Engineer: The target is a peptidyl-prolyl cis-trans isomerase from Myxococcota.

Target sequence: MAATHTPSPAIEQRVAVAADGPRTAVDDTPSAAPPADAQYSESGLASIVLVPGRGTEQPGPGARIRAHYIGWTAADLAKFDSSYDRGEPIDFEAEHVIRGWGEIIGAMVVGERRRVWIPESLAYEGRPGMPAGMLIFDIELLAFEPPAAGG

Starting minibinder: NKELIKLFKKLKKNSSSEIIEKFLIENFGIKSDKAKEIYKKIKKKFKKKISPGAFFFLKNLLKKLQ

Folding the sequences together gives this model.
Amino acid sequence: MAATHTPSPAIEQRVAVAADGPRTAVDDTPSAAPPADAQYSESGLASIVLVPGRGTEQPGPGARIRAHYIGWTAADLAKFDSSYDRGEPIDFEAEHVIRGWGEIIGAMVVGERRRVWIPESLAYEGRPGMPAGMLIFDIELLAFEPPAAGG
Amino acid sequence: NKELIKLFKKLKKNSSSEIIEKFLIENFGIKSDKAKEIYKKIKKKFKKKISPGAFFFLKNLLKKLQ
């Protein structure tokens, strides 16, 4: 029933029932392209929920975020970074990250893990010293709070 | 790489230029004038807060010194 590559209005936050096996097995290196059942946004960002979060509250604009992540380049599936490998999460302001991160974080709730395919136009856009091309991230949202006064 | 992680953590804590430059000199063998140049590149890239791309940037910046 769902159209291939057409964004679905329904958020797929549940484990798929029996039709094609578990979708929450998370230790695999990602596929270079989004799977057929990925959720697409108008911006072209694609994602799947790996672990559902708790509650319904999502970070607002300018929120301060605490997250864990793993990043790969889609071209060769090489892991270029992992906060887990460094032994601690990262804290950042949502407005100080690539556009794809800002968009997906705003759609997450605490405890959620998502895999996201970020087109280059929503990533580093060829900026020197940064990972190139389409990027793939697993993002685990640990906490957020409203923007700090005065910055 | 433990030294790279230590440098990253010092940057996350907003350590002074003197601390960062000394760390680069002592742990990466970088000459003083080059350490100042590297610090400027880092600060220009992360003038507000360290972001998810910062560690990759730092790793690549320093990899060329080996």

Analyst: All structures and mutation effects here are inferred from computed predictions, not measured.

Engineer: After F8L, K48L and K59M in the binder, how well does it bind?

Analyst: Probably far less well. In the starting design, F8 rests against target R86, K48 against target H96, and K59 hydrogen-bonds to the target's F80 backbone. Methionine cannot replace that bond, but the variant has no reliable pose and no single mutation can be blamed.

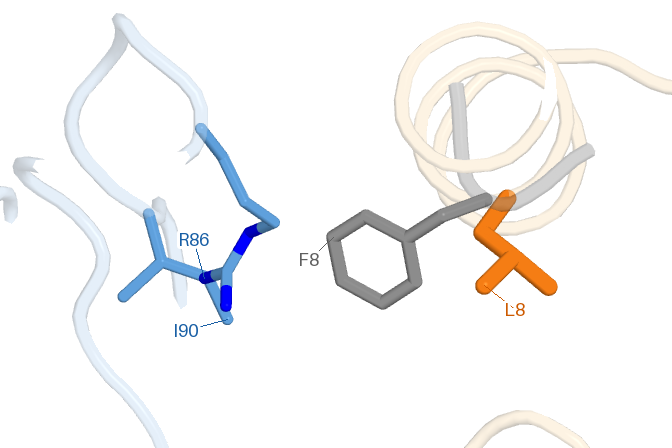
F8L overlaid on the earlier pose near R86 and I90, with the old side chain gray, the new one orange and target residues blue. Only one of the repeated predictions is pictured each time, with dashes for its possible hydrogen bonds; the text follows the consensus of the predictions, so the two can differ.

Engineer: Does F55N improve, impair or maintain binding?

Analyst: It likely impairs it severely. F55, in the binder's fourth helix, packs against target D81 and R86. The model cannot place this variant confidently; small, polar asparagine presumably covers that surface poorly.

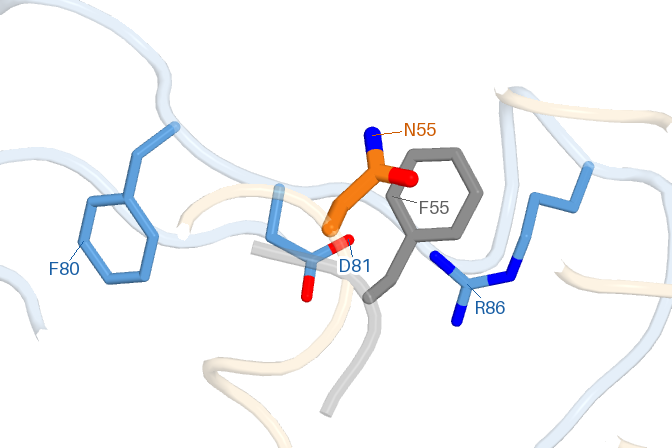
F55N beside target F80, D81 and R86.

Engineer: Would F8E make a stronger or weaker binder?

Analyst: Much weaker, by prediction. Glutamate in the first helix could in principle pair with target R86, but no dependable pose emerges. A flat ring against the arginine may matter more than an opposite charge.

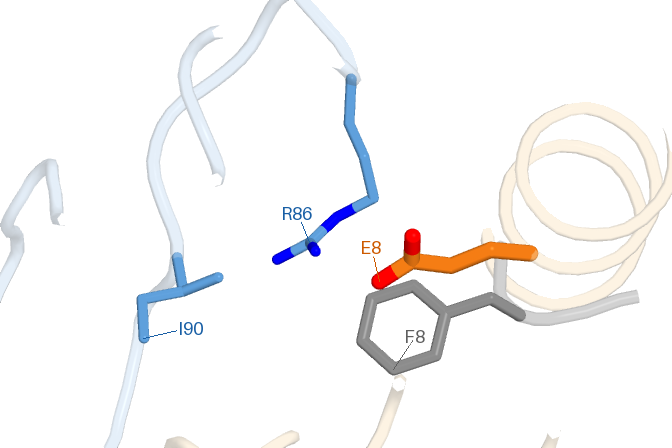
F8E beside target R86 and I90.

Engineer: Do F8Y, F56M and N60H together improve recognition?

Analyst: No, predicted recognition worsens sharply. Besides altering F8, this removes the fourth-helix ring that lies against target F80, G129, M130 and P131, while N60 only grazes G129. The new placement is uncertain and the effects are inseparable.

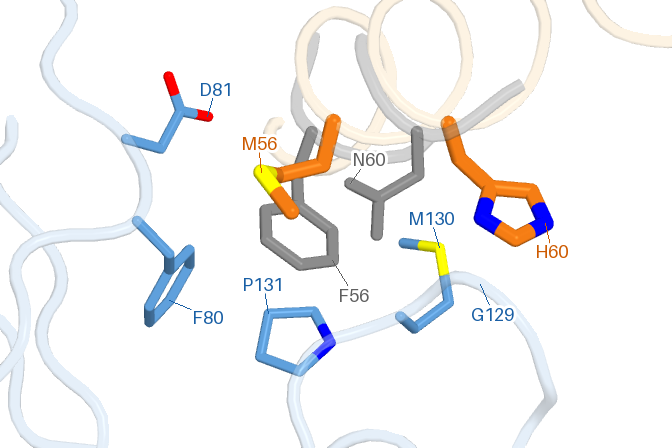
F56M and N60H near target F80, D81 and G129 to P131.

Engineer: Is binding lost with K12N, K48R and F56Y?

Analyst: It is predicted to decline steeply. Binder K12 forms a salt bridge with target E88 and a hydrogen bond to the target's P89 backbone. Neutral asparagine cannot keep the bridge, though with no trustworthy pose the other mutations are equally suspect.

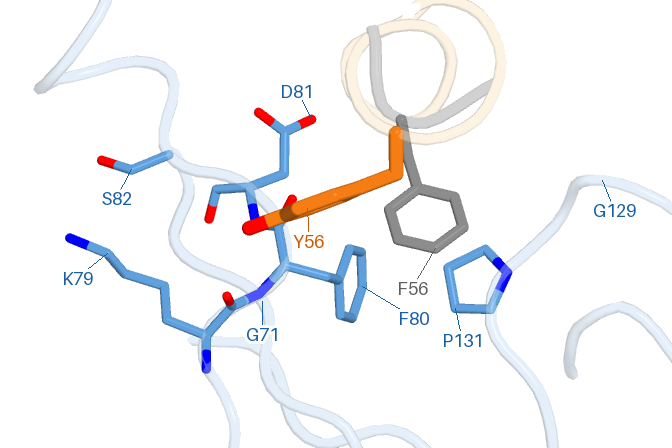
F56Y overlaid on the earlier pose near target F80, D81, G129 and P131.

Engineer: How well does it bind with just F56I?

Analyst: Probably less well, and its pose is unresolved. Isoleucine is hydrophobic too, but its branched shape may not span the target's F80 and G129 to P131 patch as a ring does.

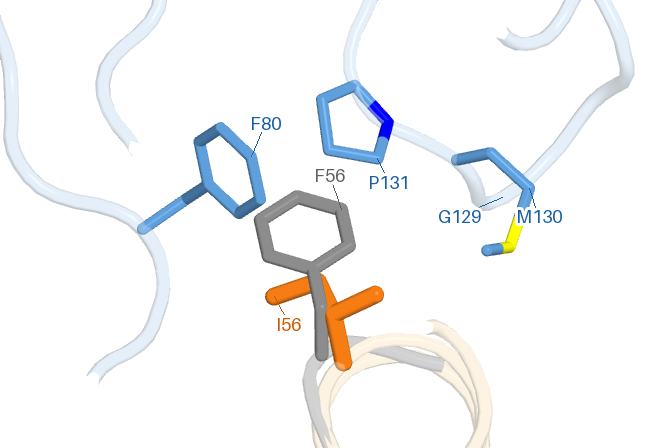
F56I beside target F80, G129, M130 and P131.

Engineer: What is your estimate for K12Y, P52R and K59L?

Analyst: They likely impair binding greatly. Binder loop residue P52 nestles among target Y69, F92, V97 and W101, its backbone hydrogen-bonded to Y69. Arginine seems ill suited to that hydrophobic pocket, but both lysines are replaced too, and there is no firm pose to inspect.

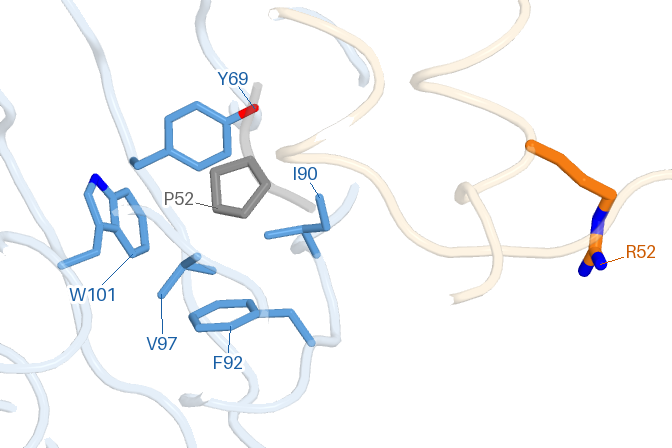
P52R overlaid on the earlier pose among target Y69, F92, V97 and W101.

Engineer: Stronger or weaker with I5W, I50V and F55Y?

Analyst: Weaker, the model suggests. Binder I5 and F55 both lean on target R86, while I50 skims target I90 to F92. Larger side chains might crowd R86, but the pose is too uncertain to tell.

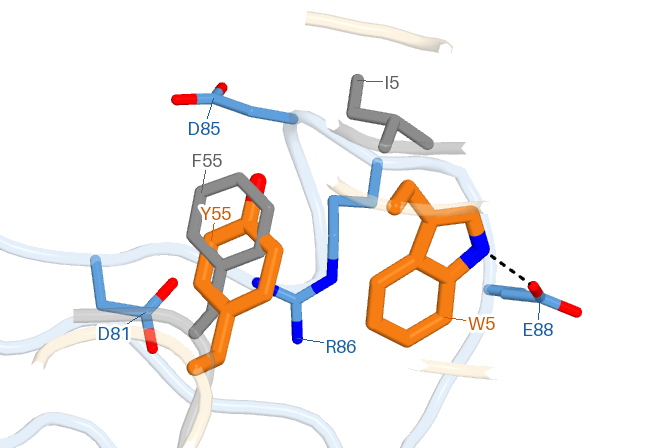
I5W and F55Y near target D81, D85, R86 and E88.

Engineer: Does F56Y alone improve recognition?

Analyst: No, it is expected to worsen greatly. Only a hydroxyl is added to the ring facing target F80 and P131, yet the model no longer settles on a pose. The contacts don't explain why.

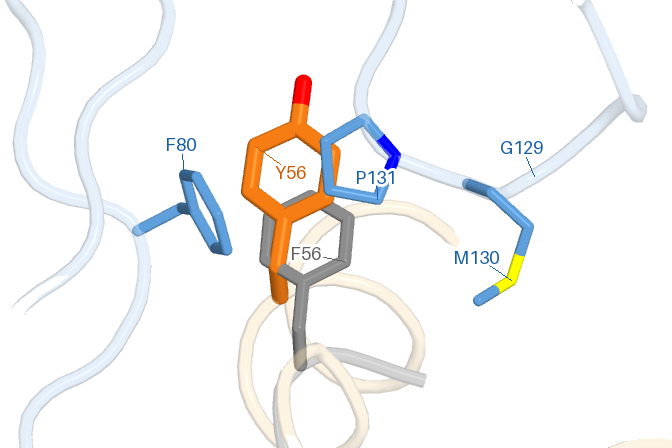
F56Y beside target F80, G129, M130 and P131.

Engineer: Is binding lost with F8D?

Analyst: Predicted binding falls sharply, again without a credible pose. As with glutamate, an acid seems a poor substitute for the ring against target R86. The starting sequence remains the working design.

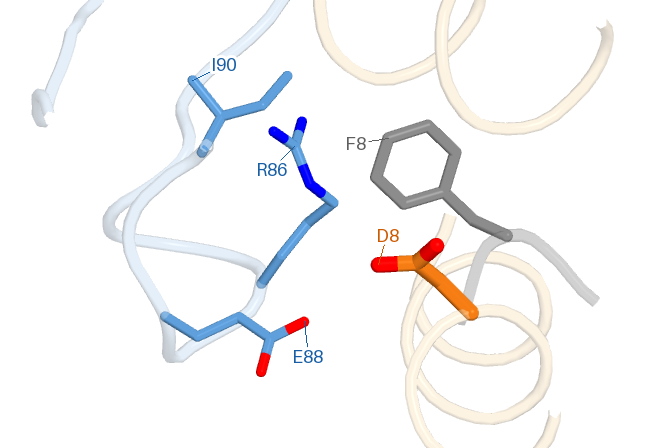
F8D overlaid on the earlier pose near target R86, E88 and I90.

Engineer: After K45S, how well does it bind?

Analyst: Probably far better. K45, in the third helix, packs on target M130 but puts a positive charge near target R127. Serine only brushes R127, plausibly relieving repulsion. The binder shifts: its K49 meets target V97, and its K49 and I50 backbones hydrogen-bond to target R127 and Y124, respectively. The K12 salt bridge and P52's contact with V97 disappear. This becomes the working design.

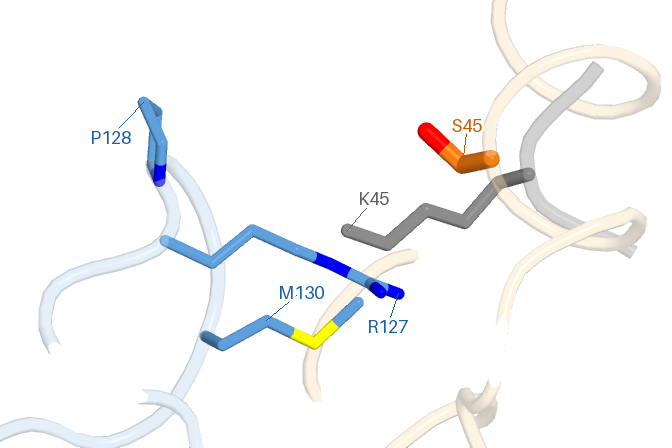
K45S beside target R127, P128 and M130.

Engineer: Does adding G53A improve, impair or maintain binding?

Analyst: It likely impairs it badly, leaving no convincing pose. Binder G53 hydrogen-bonds through its backbone to target Y124. This loop may need glycine's backbone freedom, or lack room for even a methyl group.

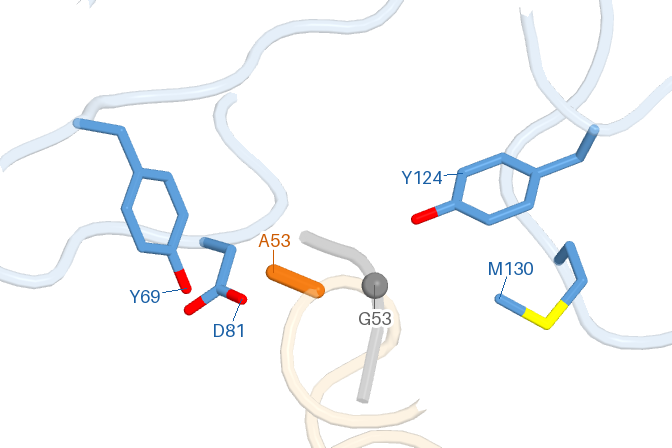
G53A among target Y69, D81, Y124 and M130.

Engineer: Is F56Y stronger or weaker now that S45 is present?

Analyst: Weaker, as modelled. Tyrosine touches the same target residues as phenylalanine, but the binder's loop changes. P52 regains target V97, while K49 loses V97 and R127, and S51 loses its backbone bond to target H96. That loosening may be the cost.

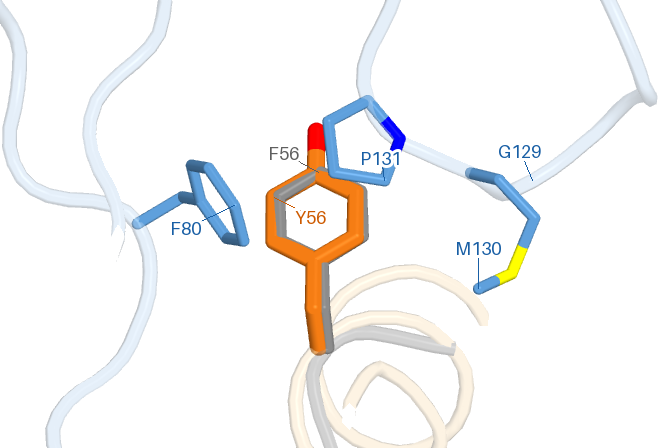
F56Y beside target F80, G129, M130 and P131.

Engineer: Does F55Y improve recognition?

Analyst: No, computed recognition is far worse, with no secure pose. The ring's site against target D81 and R86 may have no room for a hydroxyl.

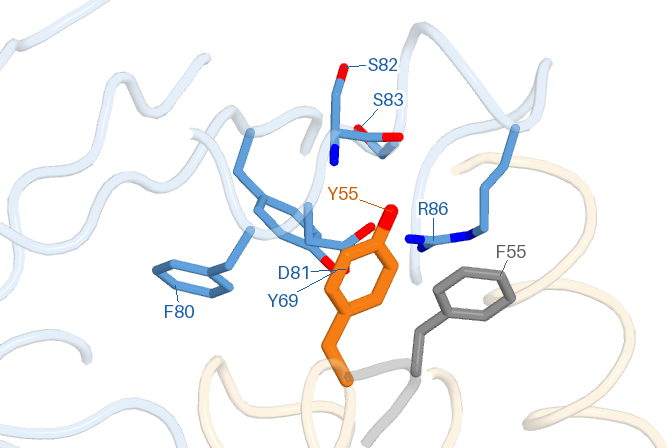
F55Y overlaid on the earlier pose near target Y69, F80, D81 and R86.

Engineer: Is binding lost with K12V, I50F and F55I?

Analyst: A large decline is predicted. Binder K12 now hardly reaches target D91, but I50 packs on target M130 and bonds to Y124, and F55 covers D81 and R86. Reshaping those latter sites could be responsible, though the variant cannot be placed reliably.

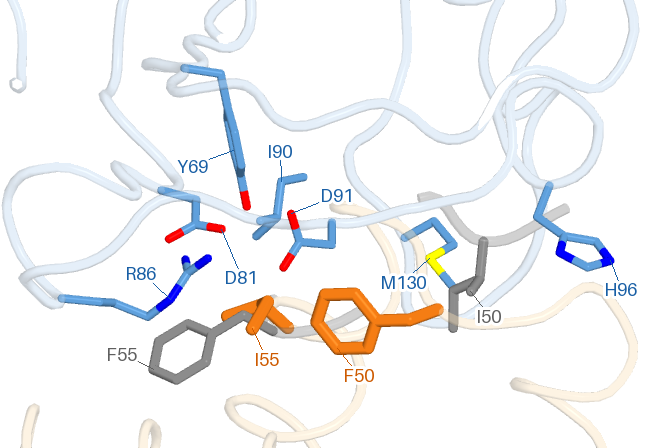
I50F and F55I overlaid on the earlier pose near target D81, R86, H96 and M130.

Engineer: How well does it bind after S51I?

Analyst: Probably better. Binder S51 touches target V97 and pairs backbone to backbone with target H96 and I98. Isoleucine keeps those bonds and packs against F92, H96, V97 and W101, apparently filling hydrophobic space that serine leaves open. Binder K9 gains a salt bridge to target E88 and K49 reaches I98, although P52's bond to Y69 and F55's contact with D81 lapse. I51 joins S45 in the working design.

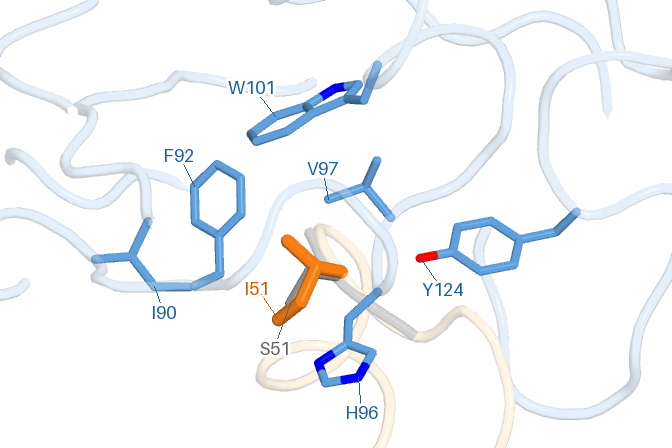
S51I among target F92, H96, V97 and W101.

Engineer: What do you estimate for K9R, A54E and F56Y?

Analyst: They likely improve binding. R9, in the first helix, keeps the bridge to target E88, packs against it and adds a hydrogen bond to the target's R86 backbone, which suits arginine's multiple donors. Position 54 has no persistent contact before or after, and Y56 retains phenylalanine's partners. Binder F8 regains R86, P52 its Y69 bond and F55 its D81 contact, while K49 lets go of V97, I98 and R127. Arginine is a plausible contributor, but nothing isolates it. All three mutations carry forward.

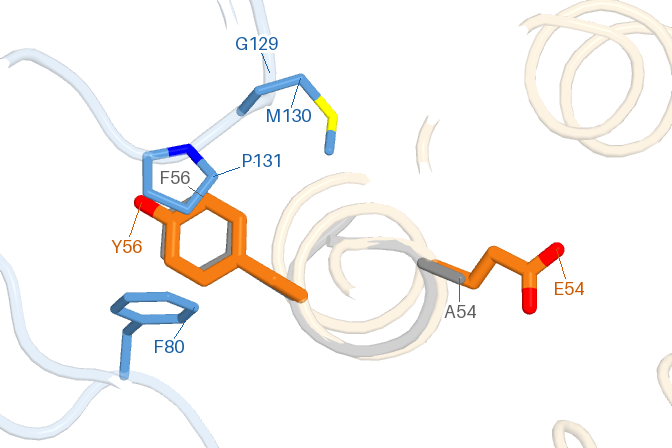
F56Y and A54E, with target F80, G129, M130 and P131.

Engineer: Would P52M be stronger or weaker?

Analyst: Much weaker, by prediction. Proline sits against target Y69, I98, W101 and F137. Methionine still occupies that pocket, trading I98 for I90 and V97, but the backbone bond to Y69 goes. So do the backbone bonds of binder I50 and I51, despite new contacts from K48 and I50 to target R127. Proline's compact, rigid ring probably keeps the loop aligned.

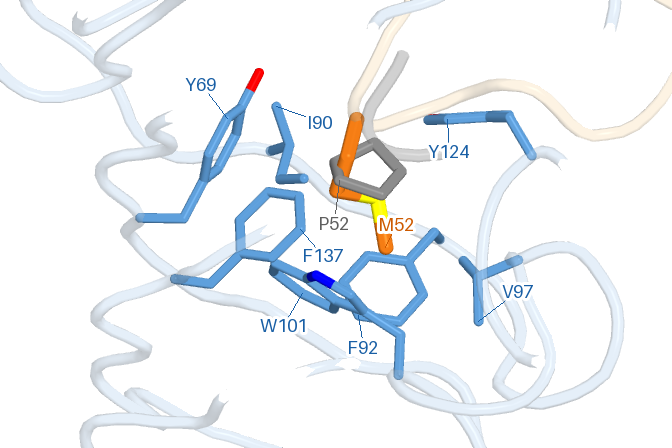
P52M among target Y69, I90, V97, W101 and F137.

Engineer: Does K49R improve recognition?

Analyst: No, predicted recognition is about the same. Lysine in this loop lies against target E95 and H96. Arginine instead packs on V97 and bonds to its backbone, and its own backbone bonds to R127, but it approaches the positive target R99. These effects may cancel, and K49 stays.

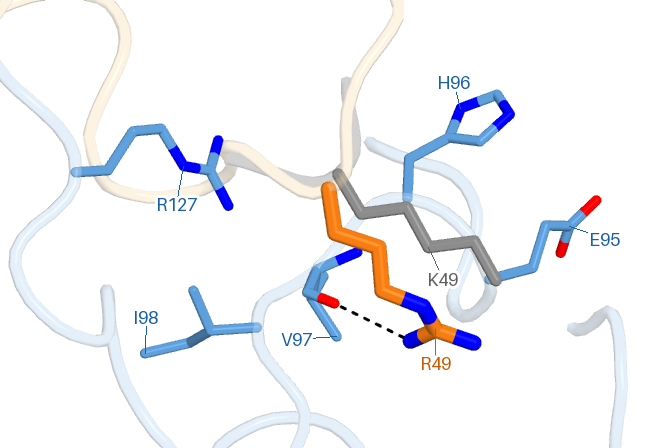
K49R near target E95, H96, V97 and R127.

Engineer: Which design is best overall?

Analyst: The one carrying K9R, K45S, S51I, A54E and F56Y. It has a confidently modelled interface and is predicted to bind far better than the start.

Final sequence: NKELIKLFRKLKKNSSSEIIEKFLIENFGIKSDKAKEIYKKIKKSFKKKIIPGEFYFLKNLLKKLQ

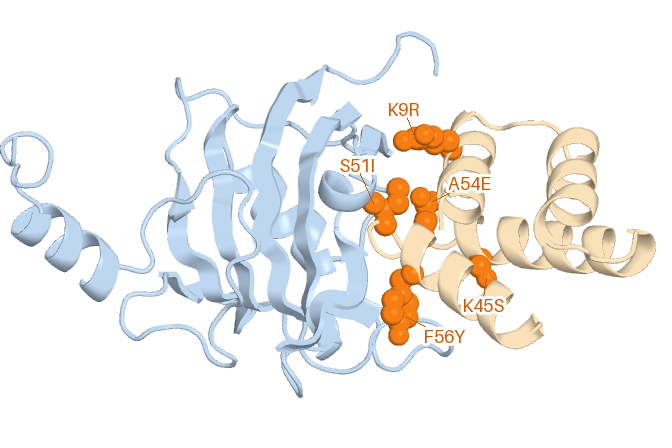
The final complex, with the target pale blue, the binder pale orange and side chains changed from the start as orange spheres.

Engineer: What does this target want from a binder?

Analyst: The predictions favor a loop at binder positions 50 to 53 whose backbone bonds to target Y69, H96, I98 and Y124. They prefer hydrophobic isoleucine at 51, proline in the aromatic pocket at 52 and glycine at 53.

Around the loop, they favor phenylalanine at binder positions 8 and 55 against target R86, and an aromatic ring at 56 against F80 and G129 to P131. Tyrosine there fares worse alone and succeeds only in combination. Arginine at 9 appears to suit target E88, and small, neutral serine at 45 suits the space near R127.

They argue against lysine at 45, acids at 8, asparagine or tyrosine at 55, and added bulk at 52 or 53, especially when it costs the loop its backbone hydrogen bonds.